The target is a phosphopantetheine-binding protein from Nocardia, or possibly one domain of it. The site is a largely helical surface, together with loop residues near both ends of the chain.

Target sequence: MSTDDPRDELAEAVIAVWADLLDRPAVDMSDDFFRAGGNSLLAARLIQQLQAAFDIRLKLIDFFDEPTPLALCELVRSALERQLDAMSDDELMALLEQETW

Starting nanobody: QVQLVESGGGLVQPGGSLRLSCAASGFTASVYTMGWFRQDPGKEREFVAALHSILGVTAYADSVKGRFTISRDNAKNTLYLQMNNPKPEDTAVYYCARRDKIVRGGTLYELVYWGQGTQVTVSS

Predicted starting complex, target first:
Amino acid sequence: MSTDDPRDELAEAVIAVWADLLDRPAVDMSDDFFRAGGNSLLAARLIQQLQAAFDIRLKLIDFFDEPTPLALCELVRSALERQLDAMSDDELMALLEQETW
Amino acid sequence: QVQLVESGGGLVQPGGSLRLSCAASGFTASVYTMGWFRQDPGKEREFVAALHSILGVTAYADSVKGRFTISRDNAKNTLYLQMNNPKPEDTAVYYCARRDKIVRGGTLYELVYWGQGTQVTVSS
Repeated sequence: MSTDDPRDELAEAVIAVWADLLDRPAVDMSDDFFRAGGNSLLAARLIQQLQAAFDIRLKLIDFFDEPTPLALCELVRSALERQLDAMSDDELMALLEQETW
Repeated sequence: QVQLVESGGGLVQPGGSLRLSCAASGFTASVYTMGWFRQDPGKEREFVAALHSILGVTAYADSVKGRFTISRDNAKNTLYLQMNNPKPEDTAVYYCARRDKIVRGGTLYELVYWGQGTQVTVSS
């Protein structure tokens, strides 16, 4: 029975990149990246791919501090909030109009 | 197989209202933007409104600001365009569109999908 839980599309998108990189279909929000088969090179690639997919900047060192999907989602969310706070209406319009089509 | 299906178009009186819907199905988890575009015969497609999936922010063409509202029902995976106070110049075929950013096999893909469109006619 599917309950109505809030959709967390951010978490689903982050998990999709993590799962693709590590070639693992099931991801727990508390999994440890390095125990799941990751390494420093793969961590750098994960961060690069998330930066490209979300149009954000992340610091690899912050990921090493707590290398879990849960903590990574918090990093991504914070980066998105900073980006949104810095954008003017014209910049937001350009982003949505120019990138989507 | 991904699909965008528009509905809710038709004839509307000036000053009335109409709500367009776009049901999305078959998409994988991604960062995406959805939007509405419109096109008159013989003209280029015109941006109307867009909504970012993660940021939740919206943008509107100047010609529709204050009259149209874009929104999304996450549970139904459906995008809406509420058209208030429509004018004859809003007559067009309205298209739903979605742009996904997907990482697969270590590569970032940018994929654009379009619905088939729904006609909106604003009578004079």

All structures and outcomes here are computed, and none has been measured. Numbering runs sequentially along each chain. Each round mutates the template, the best nanobody so far, and residues are the nanobody's unless marked as the target's.

## Round 1

What does Y32->F/K101->R do?

Result: Predicted affinity rises, and this becomes the template. In CDR1, F32 still packs against target E9, without tyrosine's hydrogen bond. In CDR3, R101 trades lysine's salt bridge with target D55 for hydrogen bonds to the backbone of target A52 and A53. Arginine's several donors may suit those carbonyls, though neither mutation is tested alone.

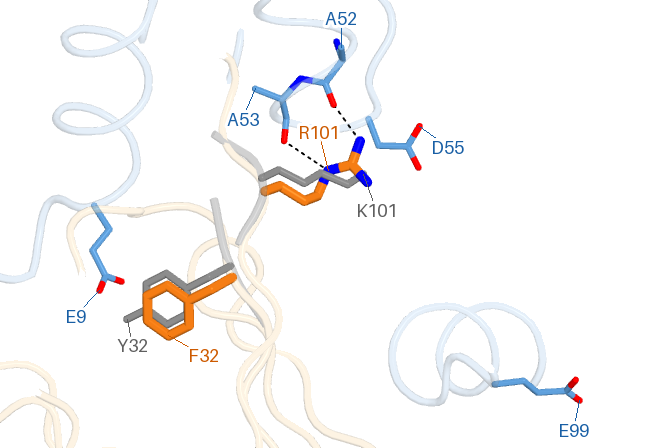
Y32->F/K101->R near target E9, A52, A53 and D55, with old side chains gray, new ones orange and target residues blue. Each close-up shows one of several predicted models, with close polar atoms joined by dashes; the text follows the consensus of the predictions, so the two can differ.

## Round 2

How does S53->R/L55->R fare in CDR2?

Result: The modelled interaction gets much weaker, with no reliable pose. S53 only grazes target E9, but L55 rests on target L80 and L84, a greasy patch that probably accommodates charge poorly.

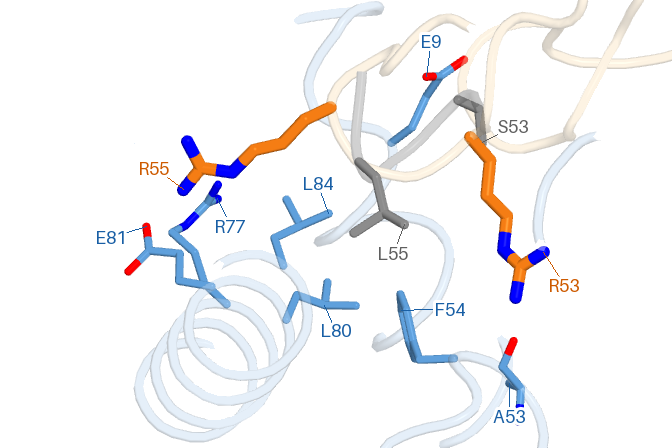
S53->R/L55->R laid onto the earlier pose, near target E9, L80 and L84.

## Round 3

What follows from R98->G/L108->R in CDR3?

Result: Predicted affinity falls sharply, and the binder's placement is uncertain. The old residues only brush target W101 and A52, respectively, so lost contacts explain little. Glycine might loosen the loop.

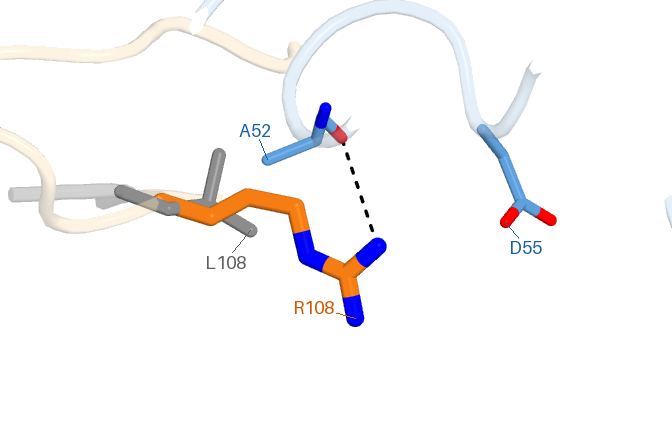
L108->R beside target A52 and D55.

## Round 4

Does I102->L/E110->I matter in CDR3?

Result: It is expected to help, and the template takes both mutations. Neither position steadily touches the target, before or after. R101 gains packing on target D55 while L55 loses target L84, so any benefit is probably indirect.

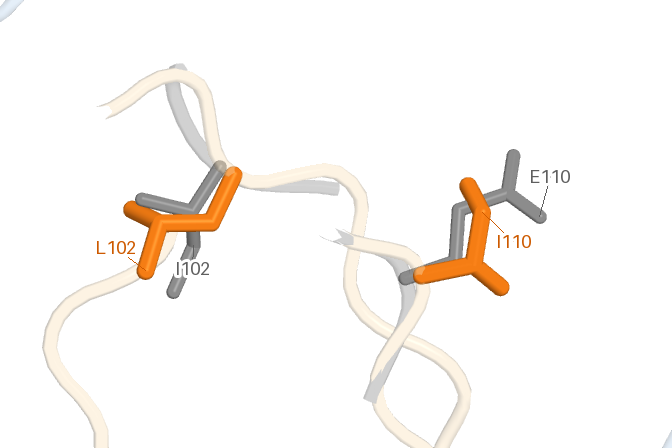
I102->L/E110->I, with no target residue close enough to draw.

## Round 5

What if both side chains keep their charge, in R99->K/R101->K?

Result: This is a far poorer predicted binder. K99 still packs on target W101 but loses the salt bridge to target E99. K101 gives up the backbone hydrogen bonds to target A52 and A53. Charge alone seems insufficient, and arginine's reach and flat, branched tip may matter.

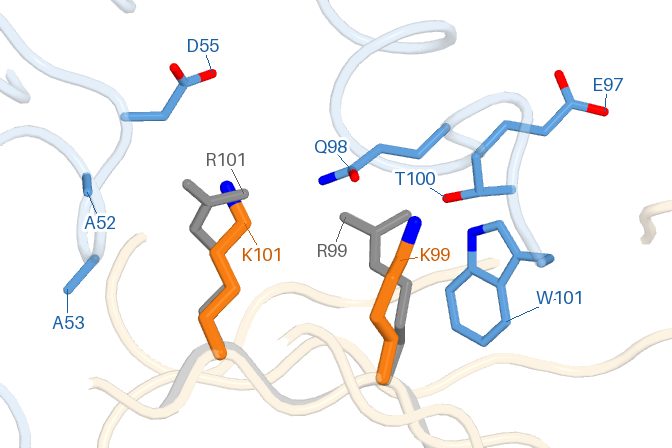
R99->K/R101->K near target A52, A53, D55 and W101.

## Round 6

How does CDR2 respond to H52->Y/I54->Y?

Result: The predicted effect is strongly negative. Y54 keeps isoleucine's partners, target E9, L10 and F54. Position 52 shifts from target L96 to target L80 and L84, and S30 loses its contacts. The larger rings may reseat the binder unfavorably.

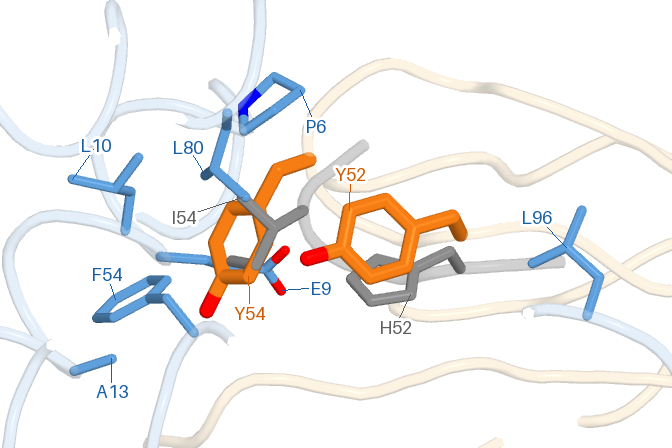
H52->Y/I54->Y near target L10, F54, L80 and L96.

## Round 7

What about R99->F/L108->R in CDR3?

Result: Predicted affinity drops steeply, and no dependable pose emerges. Phenylalanine cannot reproduce R99's salt bridge to target E99, while arginine replaces a leucine packed on target A52. Either could be responsible.

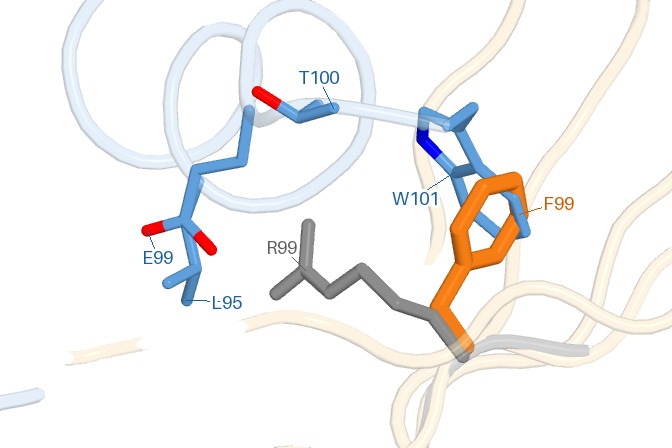
R99->F laid onto the earlier pose, near target E99 and W101.

## Round 8

Where does S30->H/V103->K lead?

Result: It is expected to hurt badly, and the pose is unresolved. In the template, CDR1's S30 hydrogen-bonds to target E12, and CDR3's V103 nestles against target Q49, A52 and A53. Both spots may be too snug for larger side chains.

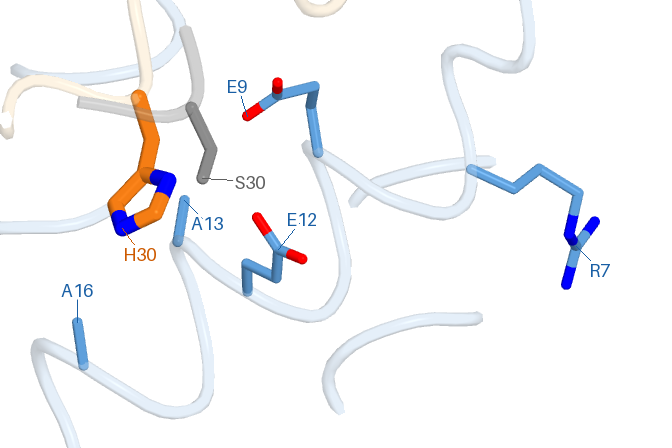
S30->H beside target E9, E12 and A13.

## Round 9

What comes of L55->Y/T107->V?

Result: The modelled interaction gets far weaker. Yet Y55 keeps leucine's contact with target L80, adds target L84 and L95, and hydrogen-bonds to target Q83. Position 107 in CDR3 has no steady contact either way. These contacts do not explain the decline.

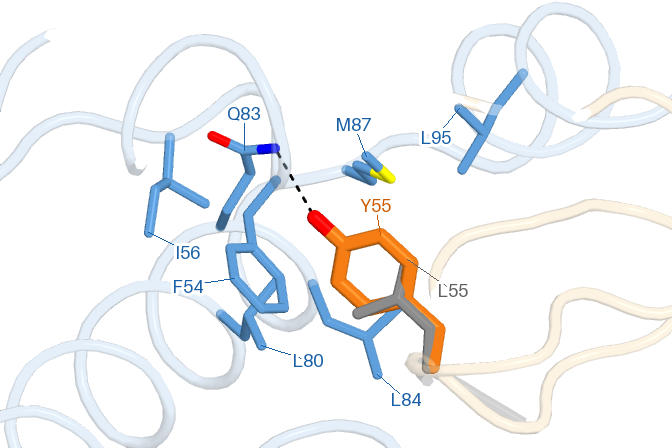
L55->Y among target L80, Q83, L84 and L95.

## Round 10

How does S53->H/I54->V compare?

Result: Predicted affinity falls. H53 gains a hydrogen bond to target E9, but the shorter V54 keeps only target L10, losing target E9 and F54. The lost packing may outweigh the new bond.

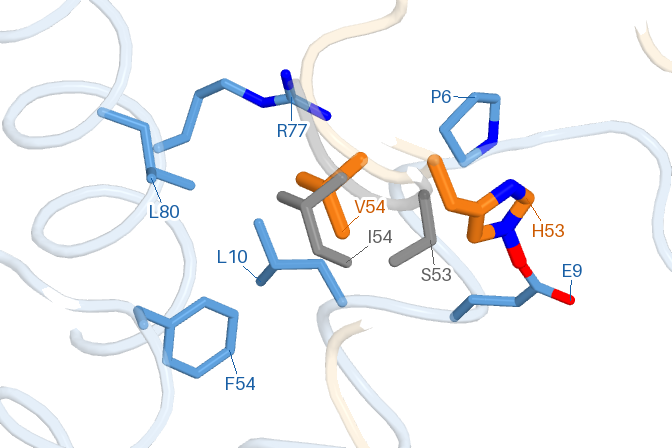
S53->H/I54->V near target E9, L10 and F54.

## Round 11

What happens with G35->R/G105->P?

Result: The predicted effect is severely negative, with no trustworthy pose. G35 in CDR1 lies at the edge of target W101, where arginine may not fit. In CDR3, G105's backbone hydrogen-bonds to target D20, and proline has no amide hydrogen to donate.

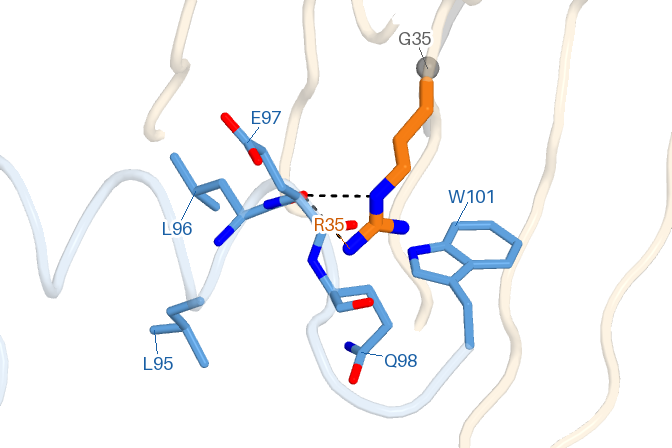
G35->R near target L96 and W101.

## Round 12

Does V31->I/S53->A change anything?

Result: It gives a poorer predicted binder. In CDR1, I31 packs on target F54 as valine does, and position 53 still only skims target E9. S30 loses target E9, E12 and A13, but the cause of the decline is unclear.

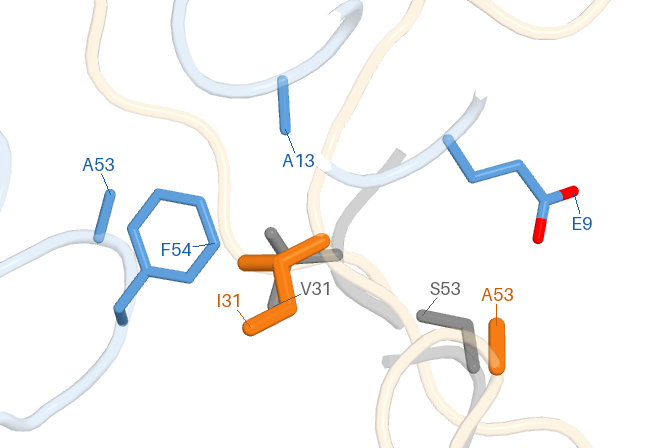
V31->I/S53->A near target E9, A13 and F54.

## Round 13

What is the effect of M34->T/S53->N?

Result: The modelled interaction gets stronger, making this the template. Like their predecessors, T34 only brushes target W101 and N53 target E9. Nearby, A29, V31 and T33 gain packing on target E12, A53 and L96, respectively, suggesting that CDR1 settles differently. S30 loses its contacts here too, so they appear dispensable.

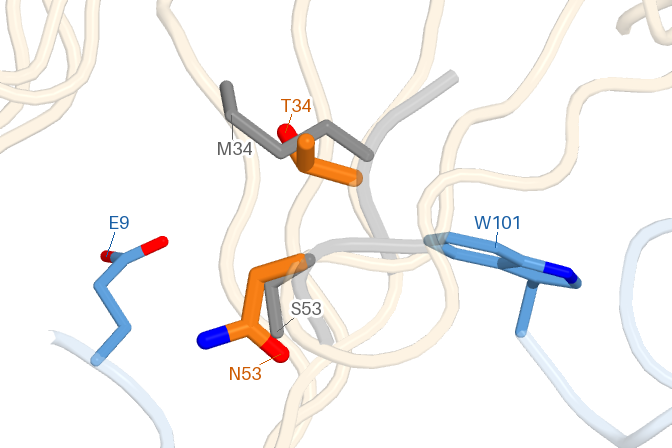
M34->T/S53->N with target E9 and W101.

## Round 14

How does I54->N/L55->G turn out?

Result: Predicted affinity falls a long way, and the binder cannot be placed with confidence. I54 and L55 cover target L10, F54 and L80. A polar amide and a residue without a side chain probably leave that nonpolar surface poorly buried.

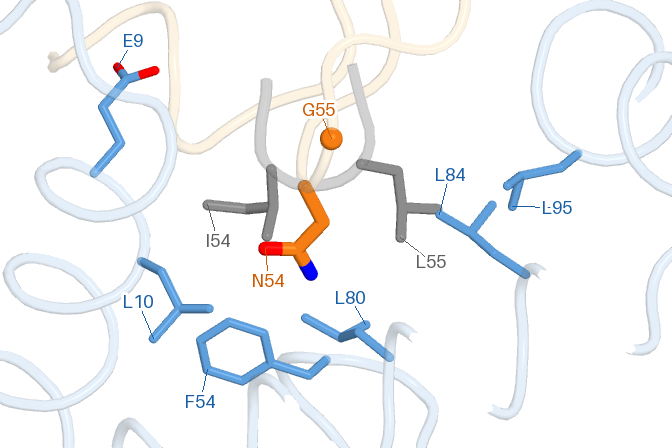
I54->N/L55->G laid onto the earlier pose, near target L10, F54 and L80.

## Round 15

What does G106->S/L108->F bring to CDR3?

Result: It is expected to hurt greatly. S106 goes from grazing target D20 and Q49 to packing on target Q48, while F108 loses most of leucine's contact with target A52. R101 gains a salt bridge to target D55, but G105's bond to target D20 disappears, perhaps because the loop is displaced.

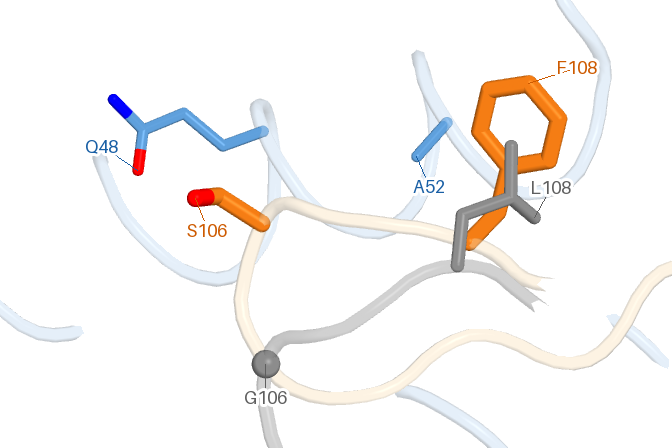
G106->S/L108->F near target Q48 and A52, with the old binder laid onto the new pose.

## Round 16

And V57->I/R101->H?

Result: The modelled interaction gets much weaker, and its geometry is in doubt. V57 in CDR2 sits among target L84, L92 and L96, where isoleucine may crowd. Histidine, shorter and mostly neutral, is unlikely to reproduce R101's bonds to the target backbone.

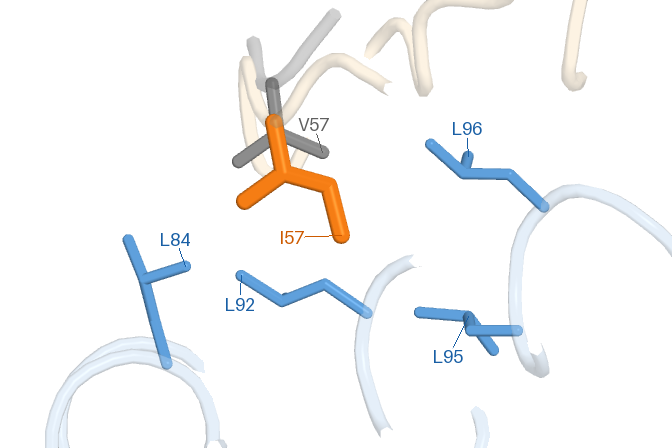
V57->I among target L84, L92, L95 and L96.

## What the predictions favor

The best design comes from round 13 and carries Y32->F/M34->T/S53->N/K101->R/I102->L/E110->I. It is a far better predicted binder than the start, with a confidently modelled interface.

Final nanobody: QVQLVESGGGLVQPGGSLRLSCAASGFTASVFTTGWFRQDPGKEREFVAALHNILGVTAYADSVKGRFTISRDNAKNTLYLQMNNPKPEDTAVYYCARRDRLVRGGTLYILVYWGQGTQVTVSS

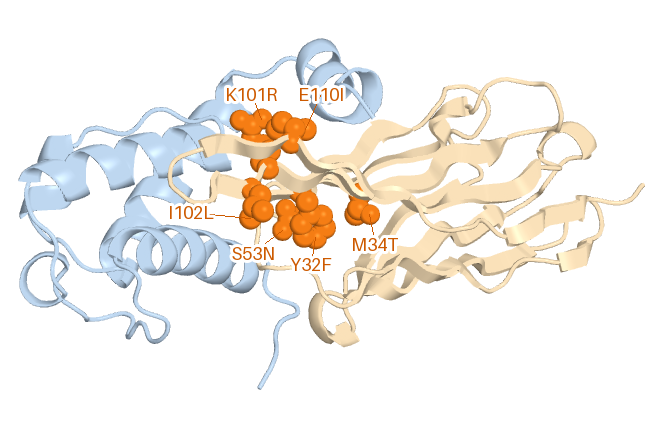
The final complex, with the target pale blue, the binder pale orange and side chains that differ from the start as orange spheres.

The predictions favor compact aliphatic side chains on the target's nonpolar surface: I54 against target L10 and F54, L55 against target L80, and V57 among the target's leucines. V103 and L108 play a similar part near target A52 and A53. Target W101 is enclosed by T33, F37, A97, R99, V112 and W114.

The favored polar contacts are specific. R72 pairs with target E9, R99 pairs with target E99, and R101 bonds to the backbone of target A52 and A53. Glycine at 105 offers its backbone to target D20.

Because mutations come in pairs, individual credit remains uncertain. Still, the predictions argue against putting charge or aromatic bulk at the aliphatic positions, shortening I54, replacing R99 or R101, or enlarging the glycines at 35, 105 and 106.